User: A glutamate on the target sits ringed by polar side chains from both chains of an antibody Fv. The target is a BTB domain-containing protein from Nemorhina, possibly just one domain of it.

Target sequence: MHQQFILSRSCELTQASFDALNEMRKQNVLCDVTLLVNNMEIPGHKAVLASYSPYFCAMFTESQQDRIILQGVDPHALKLLIEYLYTSTLEINKENVVDLLTAANLLQLTDVRDACCDYLRTQ

Starting Fv: VH: QVQLQESGPGLVQPSQSLSITCTVSGFSLKEYNIHWVRQSPGKGLEWLGVIDFLGNTLYNAAFISRLSISKDNSKSQVFFKMNSLQTNDTAIYFCVRFPSRGDDSDYWGQGTLVTVSA VL: DVLMTQTPLSLPVSLGDQASISCRSSQTGKIVIDEPEVEWYLQKPGQSPKLLIYKNSNRASGVPDRFSGSGSGTDFTLKISRVEAADLGVYYCFQRIVPAYTFGGGTKLEIK

A model of the two together, with the target as the first chain:
Amino acid sequence: MHQQFILSRSCELTQASFDALNEMRKQNVLCDVTLLVNNMEIPGHKAVLASYSPYFCAMFTESQQDRIILQGVDPHALKLLIEYLYTSTLEINKENVVDLLTAANLLQLTDVRDACCDYLRTQ
Amino acid sequence: QVQLQESGPGLVQPSQSLSITCTVSGFSLKEYNIHWVRQSPGKGLEWLGVIDFLGNTLYNAAFISRLSISKDNSKSQVFFKMNSLQTNDTAIYFCVRFPSRGDDSDYWGQGTLVTVSA
Amino acid sequence: DVLMTQTPLSLPVSLGDQASISCRSSQTGKIVIDEPEVEWYLQKPGQSPKLLIYKNSNRASGVPDRFSGSGSGTDFTLKISRVEAADLGVYYCFQRIVPAYTFGGGTKLEIK
Repeated sequence: MHQQFILSRSCELTQASFDALNEMRKQNVLCDVTLLVNNMEIPGHKAVLASYSPYFCAMFTESQQDRIILQGVDPHALKLLIEYLYTSTLEINKENVVDLLTAANLLQLTDVRDACCDYLRTQ
Repeated sequence: QVQLQESGPGLVQPSQSLSITCTVSGFSLKEYNIHWVRQSPGKGLEWLGVIDFLGNTLYNAAFISRLSISKDNSKSQVFFKMNSLQTNDTAIYFCVRFPSRGDDSDYWGQGTLVTVSA
Repeated sequence: DVLMTQTPLSLPVSLGDQASISCRSSQTGKIVIDEPEVEWYLQKPGQSPKLLIYKNSNRASGVPDRFSGSGSGTDFTLKISRVEAADLGVYYCFQRIVPAYTFGGGTKLEIK
């Protein structure tokens, strides 16, 4: 029998790291990408976006694109989705569900798409 | 030495499925994205999809309803499956590692010819 | 969606000539890249395509300096200052704009 000395972080400590990254995002600290929707600029961290979105993962690992213009999505829905990537929390309601579904399809966020579809089916 | 090699069926009948295996060596599938590209006389080179180093996939919109890409990192293999083939799907199919940040090199398999004929 | 219009489709030359190939890109989809980049590939007969130019103008490793890429925005050009027999084949421009990774239609460089 052999013993290994392994330190593992709890889920709460991991969430604290993402809370810090979310605060950096809000303050535009260490951000390396800007999403542009109409007149709104949404800064972010490529590593966070790529870790959750296959769309951003493909974009940021194969090209150096720092300014991305998104058309045909609601700016507020996009902000909610970006914050969701940092916080793991998203409210879906009848006012935002269609806009969220459109944006989630664009970013290929399957969990959000499925949740929006479930909301629409049951409401 | 970075290498990619496709292995496919050669001949497929209409309405059937195509399965191709891309075997890679000289690098880890945990570090690089693998793309699929086909070449046909009528359309030249056509991008089909990608599986990223995390195992996520993106597909060309024209193929999304019938294309599936997966991989087994431990076997260094990427799997391409396309359903409902028709004669205009006759092409040479390639797996490709495109240039990434910090690397100016591309690597293509030799290509595998797939003929769709009744 | 990205449209890549590559001209000419066929480019007959004599050895030693200068060759010029044009690629025009149009971004019509919901995602528009502010500063798009183009790659150029050469496919010699019986071979797989091979990268020549990345990020509009950077030569890939081992590519002779007689190949040059230029352009930005929507218009991109590949030039070969003195064509050699080894340069014959089909040239493709390529733009990696997720999810519309798009090749141009190709330009066959061939002897007159």

How does the antibody sit?

Expert: That glutamate is Glu62, on a helix. I mark antibody residues HC (heavy chain) or LC (light chain), numbered sequentially along each; unmarked residues are the target's. HC Asn33, HC His35, LC Arg96 and LC Tyr101 all hydrogen-bond to Glu62. CDR-H2 lies against Pro54 and Cys57, while CDR-L1 runs along the strand from Arg67 to Leu70. All structures and changes in binding here come from computer prediction, not from experiment.

User: What does swapping HC Asp52 to Thr do? The aspartate, in CDR-H2, rests against Cys57.

Expert: Predicted binding is stronger, so this becomes the best design so far. The threonine keeps that contact, while HC Leu54 now reaches Cys57 and LC Pro99 meets Tyr55. A small neutral side chain probably suits this largely nonpolar patch better than a charge does.

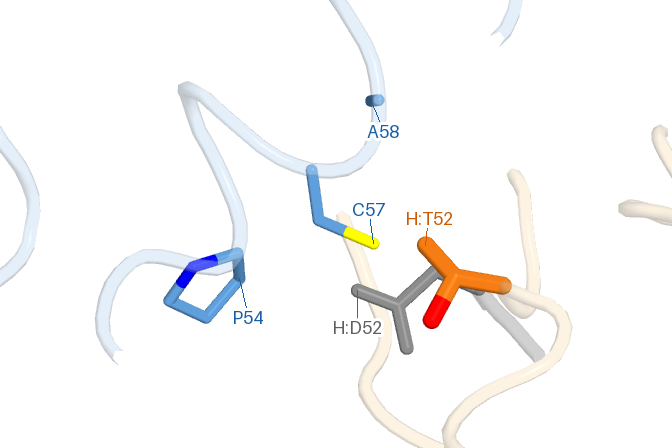
HC Asp52 to Thr beside Pro54, Cys57 and Ala58, with the old side chain gray, the new one orange and target residues blue. The close-ups each come from a single predicted structure, whose polar contacts are dashed; a bond that most other predictions lack is treated as absent in the text.

User: How about LC Asp34 to Thr with LC Tyr101 to Asp? The aspartate touches Ile69 and forms a salt bridge with Arg67; the tyrosine hydrogen-bonds to Glu62.

Expert: The mutant scores level with the best design so far and is not kept. LC Thr34 bonds to the backbone of Arg67, and LC Asp101 has no lasting contact. Neither original side chain seems indispensable.

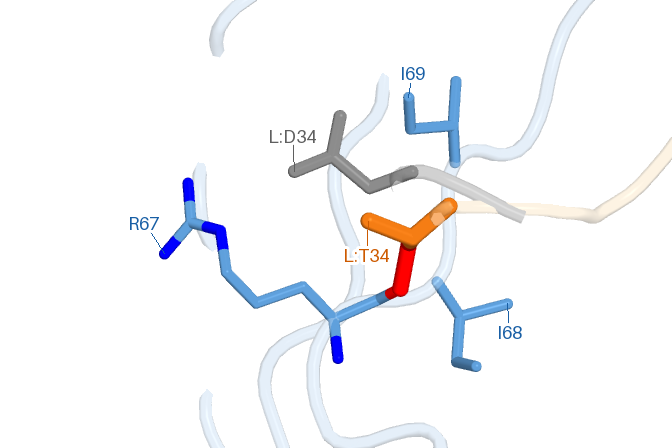
LC Asp34 to Thr near Arg67, Ile68 and Ile69.

User: And LC Lys55 to Arg, in CDR-L2, where the lysine only grazes Gln64?

Expert: The modelled interaction is about the same, so lysine stays. Arginine also just brushes Gln64, and exchanging positive side chains at so loose a contact probably matters little.

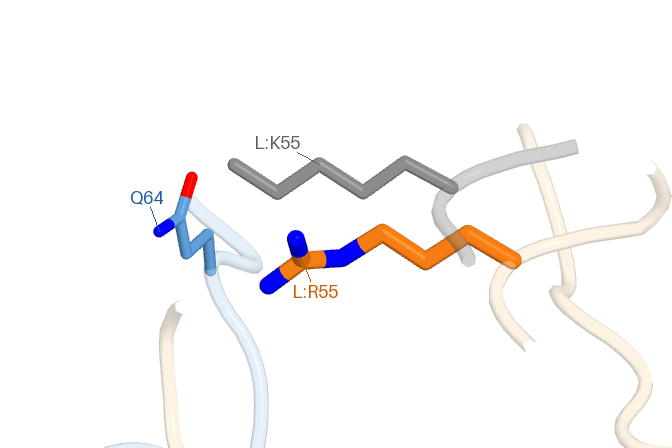
LC Lys55 to Arg near Gln64.

User: Take LC Gly29 to Arg with LC Tyr101 to Phe. The glycine skims Gln71, and the tyrosine has its bond to Glu62.

Expert: Predicted binding hardly moves, and neither swap is kept. The arginine finds no stable partner, and phenylalanine, lacking the hydroxyl, only brushes Glu62. The glutamate's other partners may be enough.

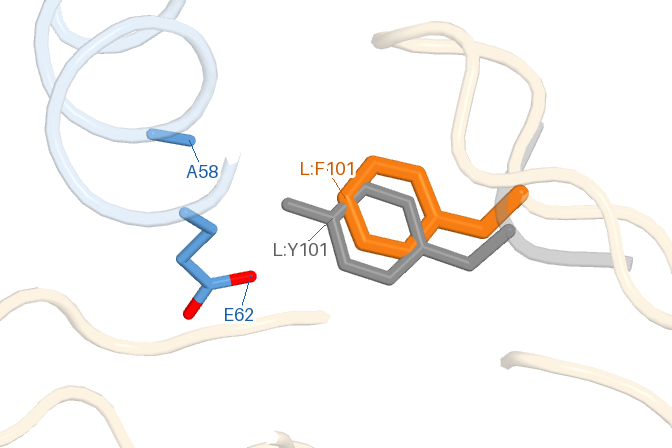
LC Tyr101 to Phe near Ala58 and Glu62.

User: What about HC Pro99 to Ala in CDR-H3? The proline is in faint contact with Glu62.

Expert: It makes no real difference to the prediction, so proline remains. Alanine is equally distant, which suggests the ring contributes little here.

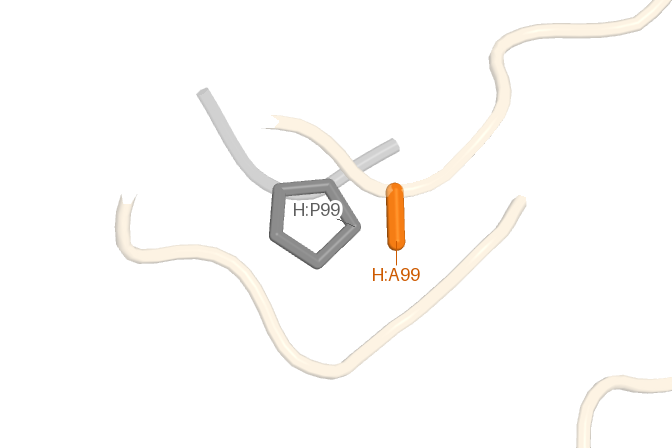
HC Pro99 to Ala, with no target residue close enough to draw.

User: Suppose LC Val32 goes to Arg and LC Ile33 to Val. The valine lies against Ile69 and pairs with its backbone; the isoleucine touches Gln65 and Ile68.

Expert: The modelled interaction gets stronger, and both swaps carry forward. LC Arg32 keeps the backbone bond but leans on Gln71, and LC Val33 touches only Gln65. LC Asp34 leaves Ile69 and gains a backbone bond with Arg67. The loop may pair better with the target strand, though neither swap can be credited alone.

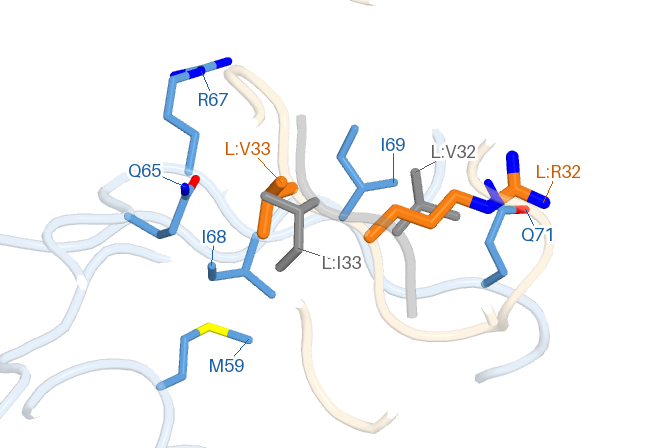
LC Val32 to Arg and LC Ile33 to Val near Gln65, Arg67, Ile68, Ile69 and Gln71.

User: Now HC Asn33 to Pro, with LC Val33 back to Ile. The asparagine, in CDR-H1, hydrogen-bonds to Thr61 and Glu62, and the valine touches Gln65.

Expert: This mutant scores far below the best design so far and is dropped. Proline cannot donate hydrogen bonds and scarcely reaches Glu62, while the isoleucine still meets Gln65. HC Leu58 also loses Pro54, and LC Lys55 its bond to Gln64. Losing the asparagine is the likelier cause, since earlier designs tolerate the isoleucine, but both may contribute.

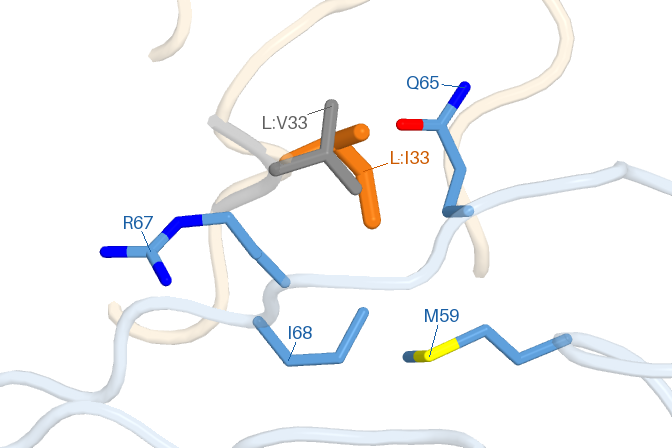
LC Val33 to Ile near Met59, Gln65, Arg67 and Ile68.

User: What of LC Glu35 to Asn? Its backbone hydrogen-bonds to Gln65.

Expert: Predicted binding is essentially unchanged, so glutamate stays. Asparagine makes the same bond, as one would expect of a main-chain contact.

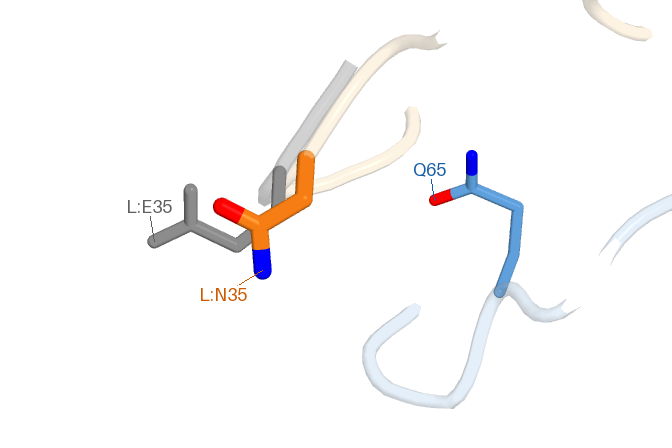
LC Glu35 to Asn beside Gln65.

User: Consider HC Thr52 to Ile with LC Ile31 to Leu. The threonine sits against Cys57 and Ala58, the isoleucine among Tyr55, Leu70 and Leu106.

Expert: The pair scores about even and is left behind. HC Ile52 keeps the threonine's contacts, suggesting that the hydroxyl is optional. LC Leu31 retains only Leu106, and HC Leu54 slips off Cys57. The contacts do not explain why these losses cost nothing overall.

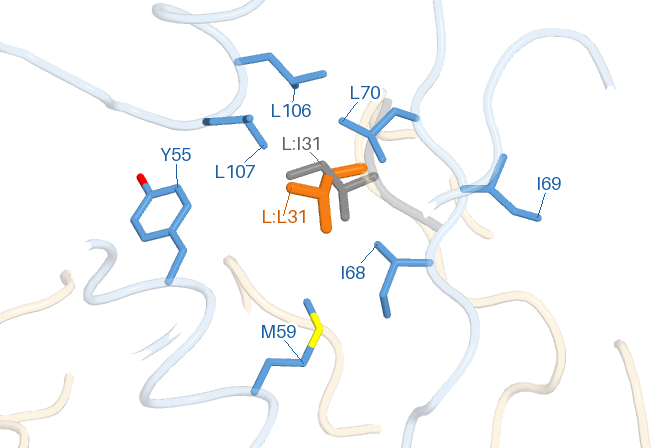
LC Ile31 to Leu near Tyr55, Leu70 and Leu106.

User: What if LC Arg32 returns to Val, along with LC Glu35 to Asn? The arginine touches Gln71, and the two backbones bond to Ile69 and Gln65 respectively.

Expert: The modelled interaction holds steady, and the best design so far stands. Both backbone bonds survive, and the valine settles against Ile69. HC Leu58 shifts from Pro54 to Gln108, where HC Tyr59 gains a bond, and HC Arg101 pairs with the Thr61 backbone. The arginine side chain at LC 32 therefore looks optional.

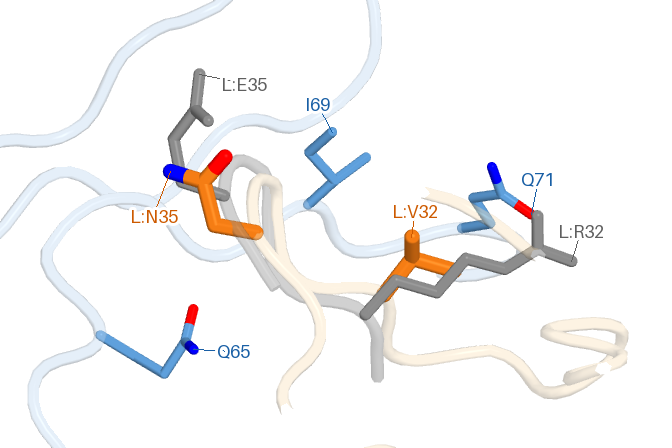
LC Arg32 to Val and LC Glu35 to Asn near Gln65, Ile69 and Gln71.

User: How does LC Ile31 to Thr fare with LC Arg96 to Gly? The isoleucine contacts Tyr55, Leu70 and Leu106; the arginine, in CDR-L3, forms a salt bridge with Glu62 and bonds to its backbone.

Expert: Predicted binding stays about where it is, and neither is adopted. The threonine hydrogen-bonds to Tyr55 and touches Leu70 but misses Leu106. Glycine makes no lasting contact, and LC Asp34 loosens from Arg67. New contacts, including HC Leu54 with Ser51 and HC Arg101 with Thr61, may compensate.

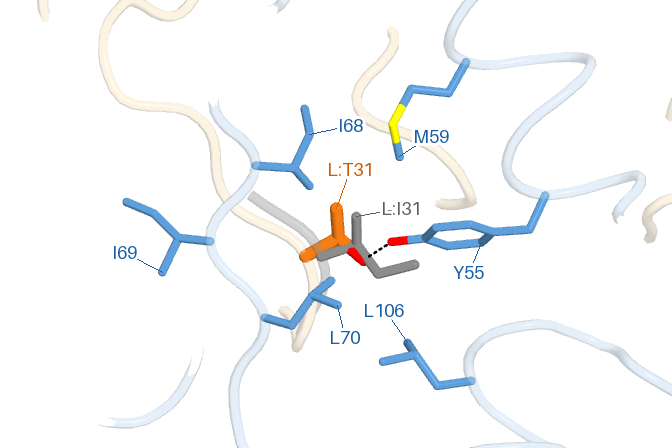
LC Ile31 to Thr near Tyr55, Leu70 and Leu106.

User: And HC Thr57 to Pro with LC Glu35 to Asn? The threonine has no regular target contact, and the glutamate has its backbone bond to Gln65.

Expert: The mutant scores neither above nor below the best design so far, which stays. Proline just grazes Pro54, and asparagine preserves the bond. Small gains and losses elsewhere may cancel out.

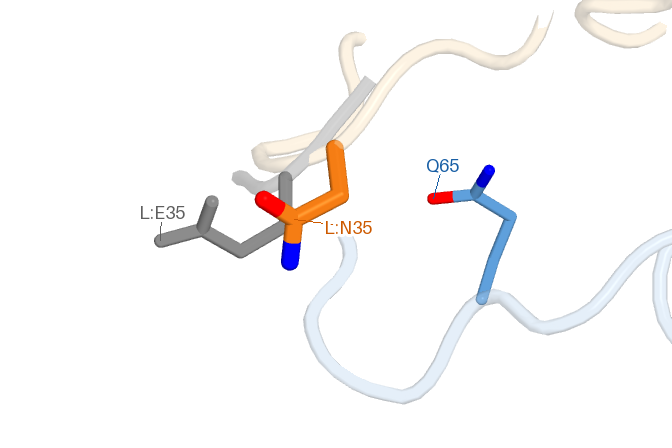
LC Glu35 to Asn next to Gln65.

User: Try LC Asp34 to Glu with LC Val98 to Pro. The aspartate has a salt bridge and a backbone bond with Arg67; the valine, in CDR-L3, touches Tyr55 and Met59.

Expert: Here predicted binding is stronger, and both join the best design so far. The longer glutamate gives up the backbone bond but keeps the salt bridge and reaches Leu36 and Ile69. Proline retains the valine's contacts, adds Ala58 and bonds to Tyr55 through its backbone. Both plausibly cover more nonpolar surface, though their shares cannot be separated.

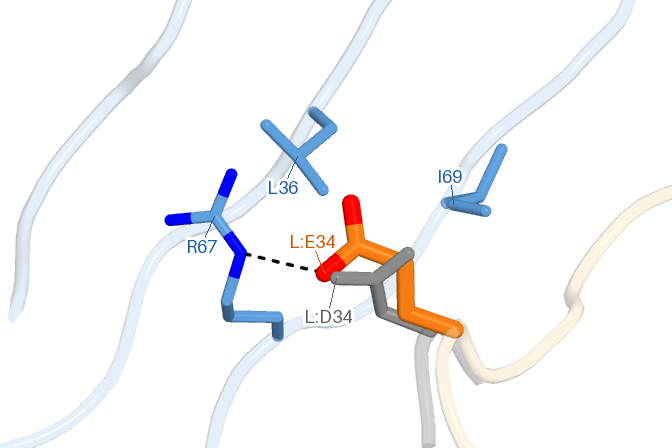
LC Asp34 to Glu near Leu36, Arg67 and Ile69.

User: What happens with HC Asn56 to Val and LC Ile31 to Thr? The asparagine rests against Pro54, the isoleucine against Tyr55, Leu70 and Leu106.

Expert: The modelled interaction gets weaker, so both are discarded. Valine touches Pro54 and Cys57, while HC Phe53 loses Cys57. Threonine again bonds to Tyr55 and misses Leu106. It appears earlier in a mutant with no net loss, so the cause could be the valine, the combination or the changed background.

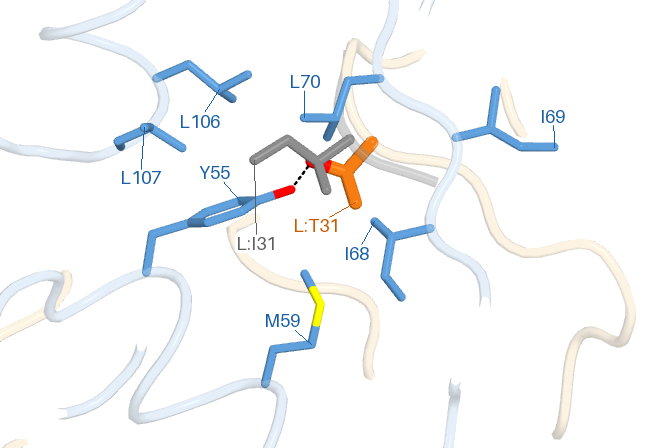
LC Ile31 to Thr among Tyr55, Met59, Leu70 and Leu106.

User: What about HC Phe53 to Leu with LC Lys30 to Pro? The phenylalanine touches Cys57 and Thr61; the lysine touches Leu106 and pairs with the Gln71 backbone.

Expert: This one scores above the best design so far and replaces it. Leucine keeps only Thr61, and proline keeps the lysine's contacts. HC Arg101 gains bonds to the backbones of Thr61 and Glu62. The smaller leucine may let CDR-H3 settle closer, or proline may stiffen CDR-L1 in its bound shape; neither is tested alone.

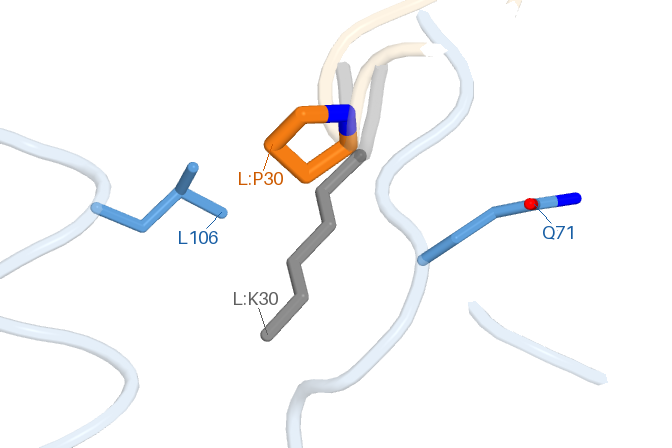
LC Lys30 to Pro beside Gln71 and Leu106.

User: Then HC Arg101 to Asn, with LC Glu35 to Asn? The arginine holds those backbone bonds, and the glutamate its own to Gln65.

Expert: There is little change in predicted binding, so neither is kept. HC Asn101 touches Ser63 and bonds to the backbones of Phe60, Thr61 and Ser63, and the Gln65 bond persists. This stretch of target backbone apparently accepts a neutral donor as well as a charged one.

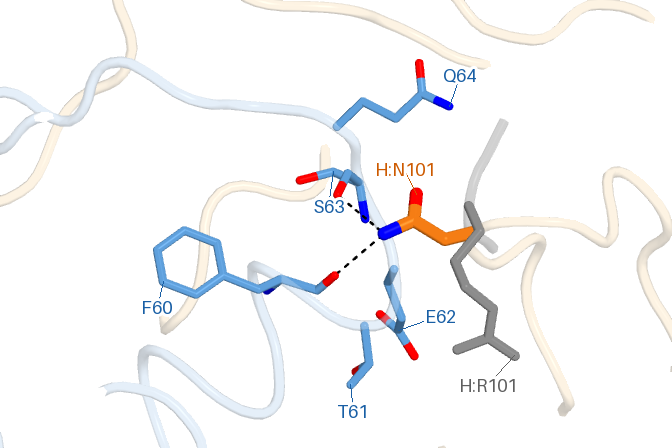
HC Arg101 to Asn near Phe60, Thr61, Glu62, Ser63 and Gln64.

User: And HC Ser100 to Gly with LC Ile31 to Gln? The serine lies against Glu62, and the isoleucine against Tyr55, Leu70 and Leu106.

Expert: Predicted binding is weaker, and the pair is set aside. Glycine only skims Thr61 and Glu62, HC Arg101 loses its backbone bond with Glu62, and glutamine no longer touches Leu70. A floppier CDR-H3, a long polar side chain in a nonpolar pocket, or both could be responsible.

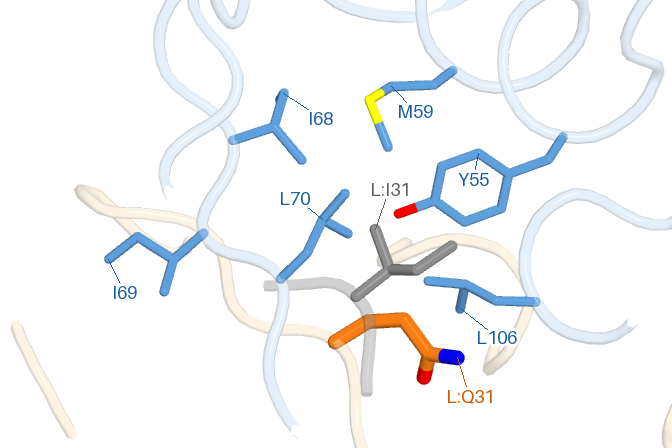
LC Ile31 to Gln near Tyr55, Leu70 and Leu106.

User: Which design comes out best overall?

Expert: It carries HC Thr52, HC Leu53, LC Pro30, LC Arg32, LC Val33, LC Glu34 and LC Pro98. Its predicted binding is far stronger than the starting design's, and the modelled interface is confident.

Final Fv: VH: QVQLQESGPGLVQPSQSLSITCTVSGFSLKEYNIHWVRQSPGKGLEWLGVITLLGNTLYNAAFISRLSISKDNSKSQVFFKMNSLQTNDTAIYFCVRFPSRGDDSDYWGQGTLVTVSA VL: DVLMTQTPLSLPVSLGDQASISCRSSQTGPIRVEEPEVEWYLQKPGQSPKLLIYKNSNRASGVPDRFSGSGSGTDFTLKISRVEAADLGVYYCFQRIPPAYTFGGGTKLEIK

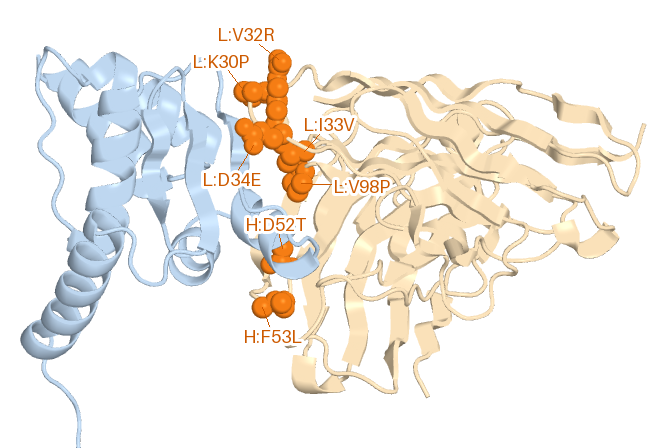
The whole final complex, with the target pale blue, the binder pale orange and side chains that differ from the start as orange spheres.

User: So what does this target want from a binder?

Expert: The predictions favor hydrogen-bond donors around Thr61 and Glu62, supplied by HC Asn33 and HC His35, with HC 101 reaching the target backbone. LC Arg96 and LC Tyr101 each look more dispensable. The helical face from Pro54 to Met59 suits neutral, compact side chains, such as Thr or Ile at HC 52 and Pro at LC 98.

Along the strand, the predictions favor CDR-L1 backbone pairing with Ile69 and Gln71, with some freedom of side chain at LC 32 and LC 35. Glu at LC 34 spans Arg67 and its nonpolar neighbors. Ile at LC 31 fits between Tyr55, Leu70 and Leu106, and no mutant replacing it scores higher.

They argue against Asp at HC 52 and, on evidence from paired swaps only, against Pro at HC 33. The same caveat applies to Val at HC 56, Gly at HC 100 and polar residues at LC 31, which are best treated with caution.